The target is an Fe2OG dioxygenase domain-containing protein from Triparma.

Target sequence: MSALAARMIDEDAVLIAKGVVRHQVFDPSEYSKGAASSNPASPGPITSFLPSLGLLSIKEVSPFNQSLEDNEYAYYKNLLEDKDTPEMKKFITQVLSSCTPLLLEHFVNSIDEIKLDDVFCISYNSSQHDSRCAKHQDPSDITVNICLERTEDLGGSQIMFHGTKQLKSSTSSSTPSTPSTPSTPTEEEVFLVDTRLGCCTIHYGAHPHETSVLTSGERTNIVLTFVYADQNKSGADRTCYAY

Starting minibinder sequence: MSEMTPERADRVIAALEELIELLKKAKLPNSNLVIARFRHIRQLLEERKENPDDVSKVAKLLQVANMRSKINFVRSLPDLPQERVEELAAILEG

Every structure and effect described here was computed, by comparing predicted complexes, and none was measured.

The first trial made the swaps N32D and R48A, which together were predicted to destabilize the complex. Both sat in the binder's second helix and made its charge more negative. Neither version settled into a reliable position on the target, so there were no contacts to explain the difference. The starting design remained the parent sequence.

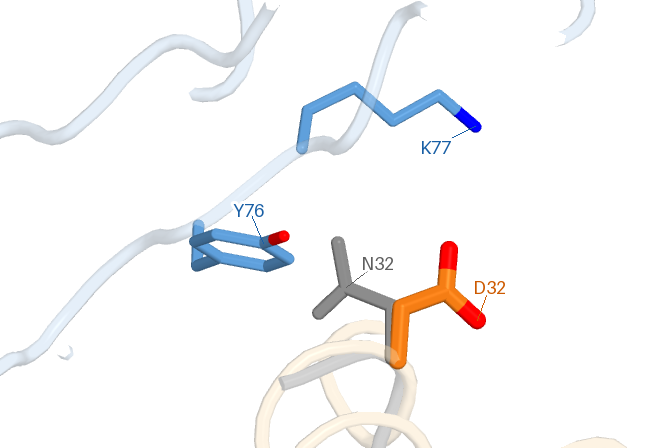
N32D near the target's Tyr76 and Lys77, with the old binder laid onto the new pose, the old side chain in gray, the new one in orange and target residues in blue. These views use one predicted model apiece and draw its polar contacts as dashes; only those that persist from model to model count as bonds in the text.

Trial 2 paired Q63S with V64I and was predicted to stabilize the complex greatly. The binder now had a defined placement. Its Ile64, in the loop between the third and fourth helices, rested against the target's Leu80 and Asp118, while its Ser63 made no lasting contact. Isoleucine is one carbon larger than valine and may have filled this spot better, although removing the glutamine could also have mattered. Both swaps entered the parent sequence.

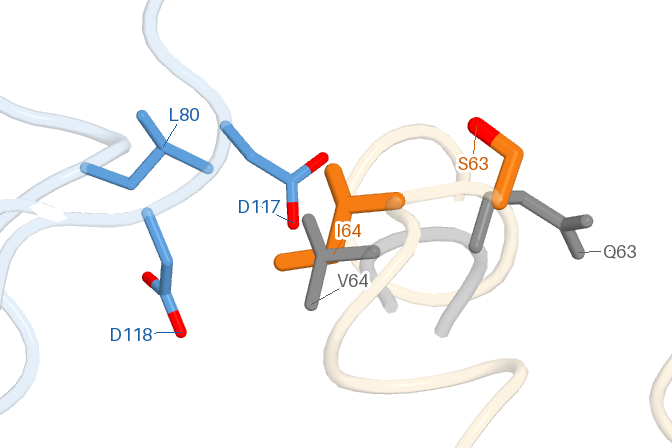
V64I and Q63S, with the target's Leu80, Asp117 and Asp118.

In trial 3, N72W was predicted to destabilize the complex severely. The binder's Asn72, in the fourth helix, had no consistent partner on the target, yet with tryptophan there the binder could no longer be placed reliably. No lost contact accounted for this, but the large indole ring may have needed more room than the site offered. The swap was dropped.

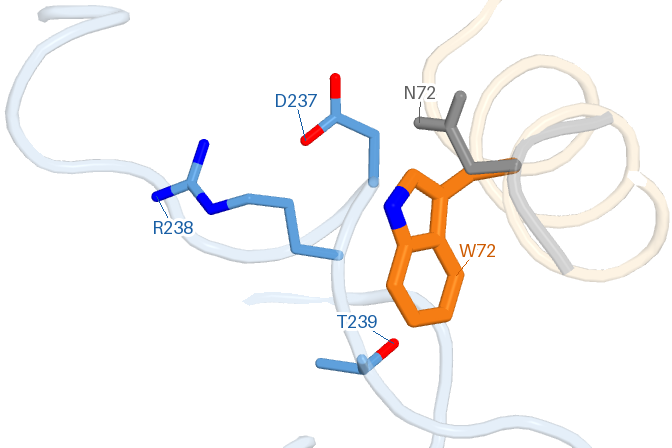
N72W beside the target's Asp237, Arg238 and Thr239, with the variant laid onto the earlier design's pose.

V34Y and K57R came next, in trial 4, and a large destabilization was predicted. Binder position 34, in the second helix, had no stable contact as either valine or tyrosine. At position 57, in the third helix, arginine only grazed the target's Glu81, as lysine had. The binder nevertheless moved, and its Phe73 came away from the target's Ala242. The local contacts did not reveal which swap was responsible, and neither was kept.

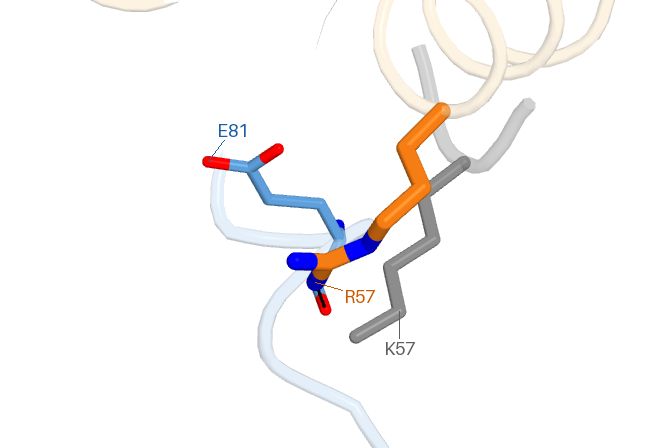
K57R and the target's Glu81.

Trial 5 combined K24R and A65E, which were predicted to destabilize the complex heavily. The binder's Lys24, in the first helix, had lightly brushed the target's Glu69, and the backbone of its Ala65, at the start of the fourth helix, had hydrogen-bonded to the target's Asp117. The variant had no dependable placement. K24R preserved a charge, whereas A65E put a carboxylate near an aspartate, so repulsion was a plausible but unproven cause. The parent sequence stood.

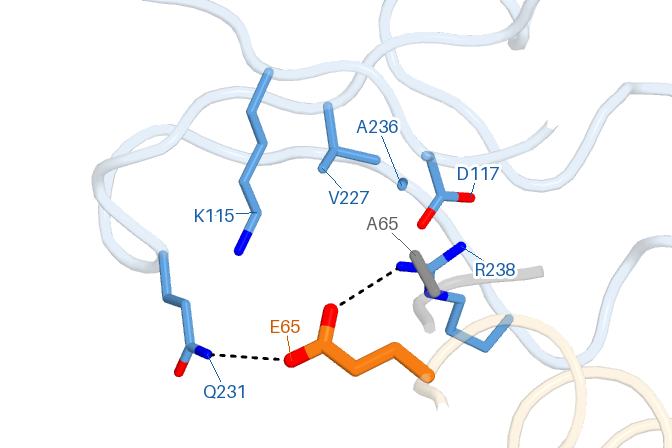
A65E among target residues including Lys115, Asp117, Ala236 and Arg238.

The single swap of trial 6, R39Y, was predicted to leave the complex much less stable. The binder's Arg39, in the second helix, had held no steady contact, and tyrosine made only a glancing one with the target's Phe64. That small gain did not explain the outcome. A flexible, positive side chain may simply have suited this acidic target better than a neutral ring, and arginine was retained.

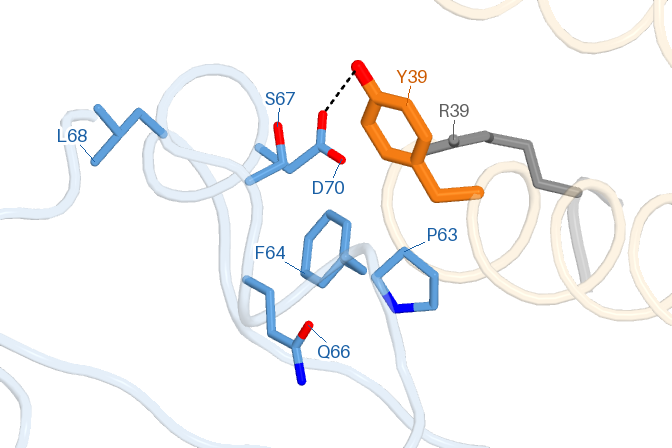
R39Y with nearby target residues including Phe64, Ser67, Leu68 and Asp70.

Trial 7 introduced L28I and M67F, and the pair was predicted to stabilize the complex. Neither position, one in a binder loop and the other in the fourth helix, engaged the target steadily before or after. Instead the binder shifted, bringing its Leu33 against the target's Tyr243, its Ile64 against Asp117 and its Ala65 against Ala236. Meanwhile its Asn30 left the target's Ala134, and its Phe73 left Ala242. The swaps perhaps altered the binder's internal packing and so the face it presented. Both were carried forward, with no way to divide the credit.

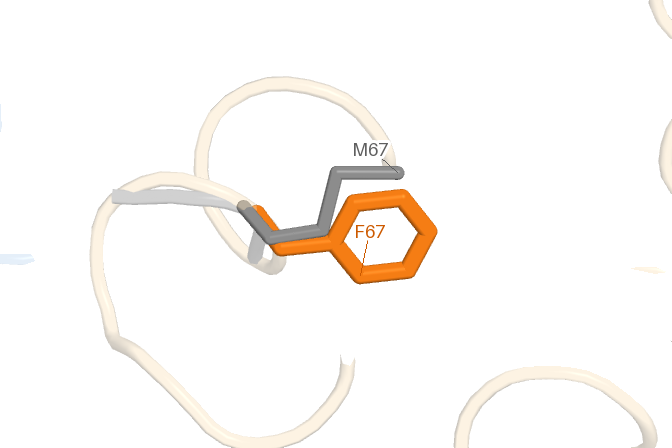
M67F, with no target residue close enough to be drawn.

For A36K and R37N, in trial 8, the prediction was a sharp destabilization. In the binder's second helix, Ala36 had nestled against the target's Phe64, and Arg37 had hydrogen-bonded to the target's Tyr76 and the backbone of Tyr243. After the swaps, no reliable arrangement emerged. A long, charged lysine could have crowded the aromatic ring, and asparagine was probably too short to reach arginine's partners. Either might have sufficed, and both were discarded.

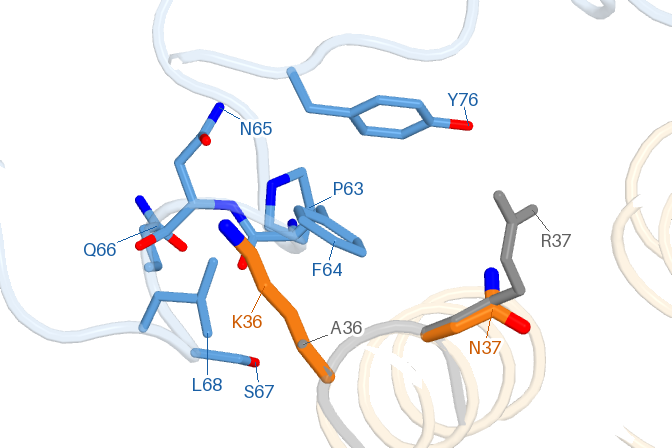
R37N and A36K near the target's Phe64, Ser67, Leu68 and Tyr76, with the variant laid onto the earlier design's pose.

Trial 9, with R11E and H40D, was predicted to destabilize the complex markedly. The binder's Arg11, in the first helix, had no regular contact, but its His40, in the second, had lain against the target's Phe64. The variant's placement became uncertain. Aspartate is a poor substitute for a ring beside a hydrophobic surface, though the charge reversal at position 11 may have contributed too. The parent sequence was unchanged.

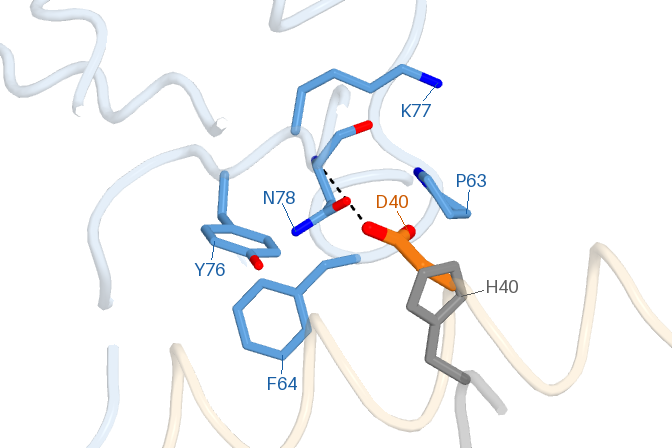
H40D with the target's Pro63, Phe64, Tyr76 and Asn78.

N66L, alone in trial 10, brought a large predicted destabilization. The binder's Asn66, in the fourth helix, had hydrogen-bonded to the target's Asp118 and the backbone of Tyr243, while its own backbone bonded to Asp117. Leucine preserved the close contact with the target's Asp118 and Pro139 but none of these bonds. The binder also moved: its Asn30 and Asn32 found new partners, but its Leu33 lost the target's Tyr243 and its Ile64 lost Leu80. Since the two side chains are similar in size, the polar amide was probably what the site needed. Asparagine stayed.

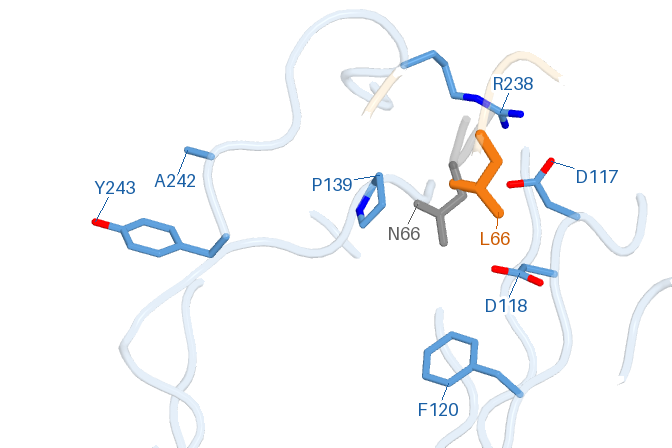
N66L with target residues including Asp117, Asp118, Pro139 and Tyr243.

In trial 11, R39L together with S69E was predicted to destabilize the complex strongly. The binder's Arg39 still lacked a steady partner. Its Ser69, in the fourth helix, had sat against the target's Pro139 and Asp237 and hydrogen-bonded to the backbone of Arg238 and Cys240. The variant could not be positioned with confidence. Glutamate may have been too long and too negative for this snug site, but replacing Arg39 had already proved costly in trial 6, so the blame could not be assigned. Neither swap was adopted.

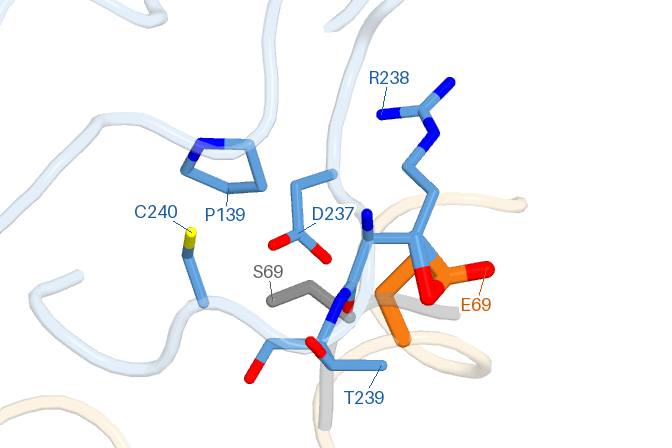
S69E beside the target's Pro139, Asp237, Arg238 and Cys240.

Trial 12 tested H40M, and the complex was predicted to be greatly destabilized. The binder's His40 had leaned on the target's Phe64, and with methionine no well-defined complex formed in the model. Unlike the earlier aspartate, methionine is hydrophobic, so a greasy side chain was evidently not enough. Histidine's flat, partly polar ring may have mattered, and it was kept.

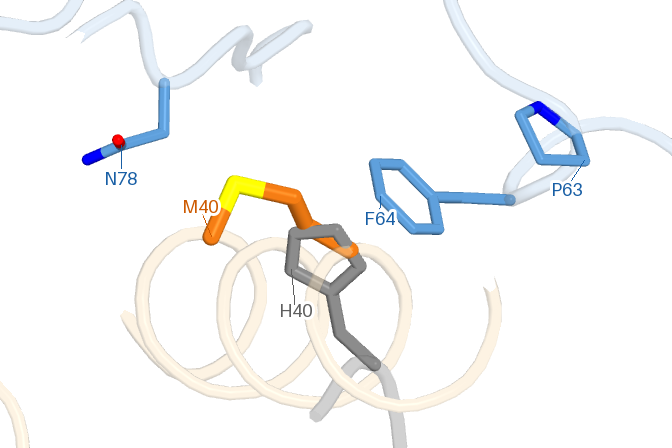
H40M with the target's Pro63, Phe64 and Asn78.

The swap in trial 13 was A89V, predicted to stabilize the complex. This position in the binder's fifth helix made no persistent target contact as either residue. Elsewhere, the binder's Leu33 gained contact with the target's Tyr73 and Ala242, and its Ser69 traded its earlier hydrogen bonds for a backbone-to-backbone bond with the target's Cys240. The larger valine may have adjusted how the helices fitted together, an indirect effect that the contacts could not establish. It joined the parent sequence.

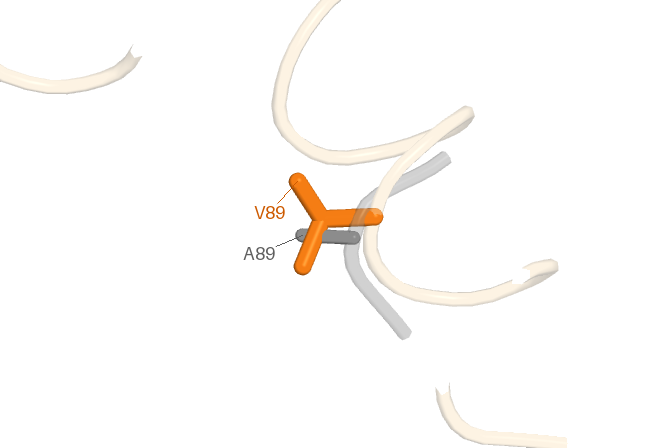
A89V, which has no target residue near enough to be drawn.

Trial 14 made the swaps L33I and I64L, which were predicted to destabilize the complex substantially. In the second helix, the binder's Leu33 had touched the target's Phe64, Tyr73, Ala242 and Tyr243, whereas isoleucine reached only Ala242. At binder position 64, leucine held on to the target's Leu80 but lost Asp117 and Asp118. The binder shifted, its Arg37 settling against the target's Tyr76 while its Asn32, Val34 and Arg39 lost contacts. Leucine and isoleucine are isomers, so shape presumably mattered at one or both sites. The pair was set aside.

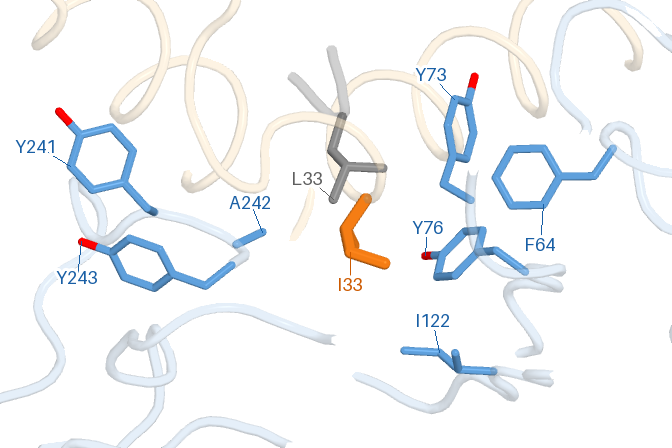
L33I among target residues including Phe64, Tyr73, Ala242 and Tyr243.

With I64Q, in trial 15, a large destabilization was again predicted. Like leucine, glutamine stayed against the target's Leu80 but lost Asp117 and Asp118. The binder's Ser69 regained a bond to the backbone of the target's Arg238, but its Leu33, Ala36 and Arg39 parted from Tyr243, Leu68 and Ser67, respectively. Because a polar and a nonpolar replacement lost the same local contacts, isoleucine's particular shape seemed important. The swap was rejected.

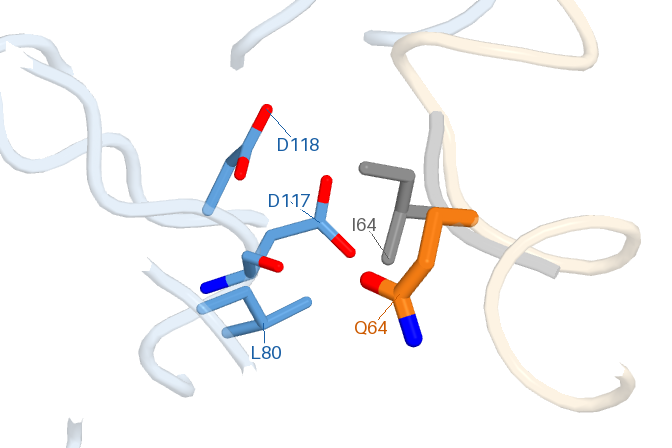
I64Q with the target's Leu80, Asp117 and Asp118.

The best design overall was the parent sequence from trial 13, carrying L28I, Q63S, V64I, M67F and A89V. It had a confidently modelled interface and was predicted to form a far more stable complex than the starting design.

Final sequence: MSEMTPERADRVIAALEELIELLKKAKIPNSNLVIARFRHIRQLLEERKENPDDVSKVAKLLSIANFRSKINFVRSLPDLPQERVEELVAILEG

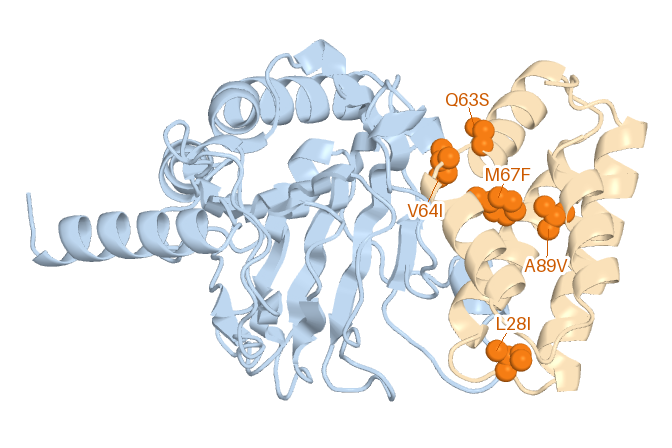
The whole final complex, with the target in pale blue, the binder in pale orange and side chains that differ from the start as orange spheres.

For this target, the predictions favored a binder that gripped mainly through its second helix, its fourth helix and the loop before the fourth. The target's aromatic patch of Phe64, Tyr73 and Tyr243 suited leucine at binder position 33, with a small alanine at 36 and a histidine ring at 40 against Phe64. Isoleucine at binder position 64 bridged the target's Leu80, Asp117 and Asp118. Beside it, the favored residues were compact ones able to hydrogen-bond through backbone or side chain: the binder's Ala65 to Asp117, Asn66 to Asp118, Ser69 to Cys240 and Asn72 to the backbone of Asp237.

Positive charges completed the final model, with salt bridges from the binder's Lys24 and Arg39 to the target's Glu69, from Arg48 to Glu81 and from Arg68 to Asp237. Somewhat larger hydrophobic residues without target contact, such as the binder's Val89, could also help.

The clearest things to avoid, each tested alone, were tyrosine at binder position 39, methionine at 40, glutamine at 64, leucine at 66 and tryptophan at 72. The predictions also disfavored every variant that added an acidic side chain, although each of those swaps came paired with another.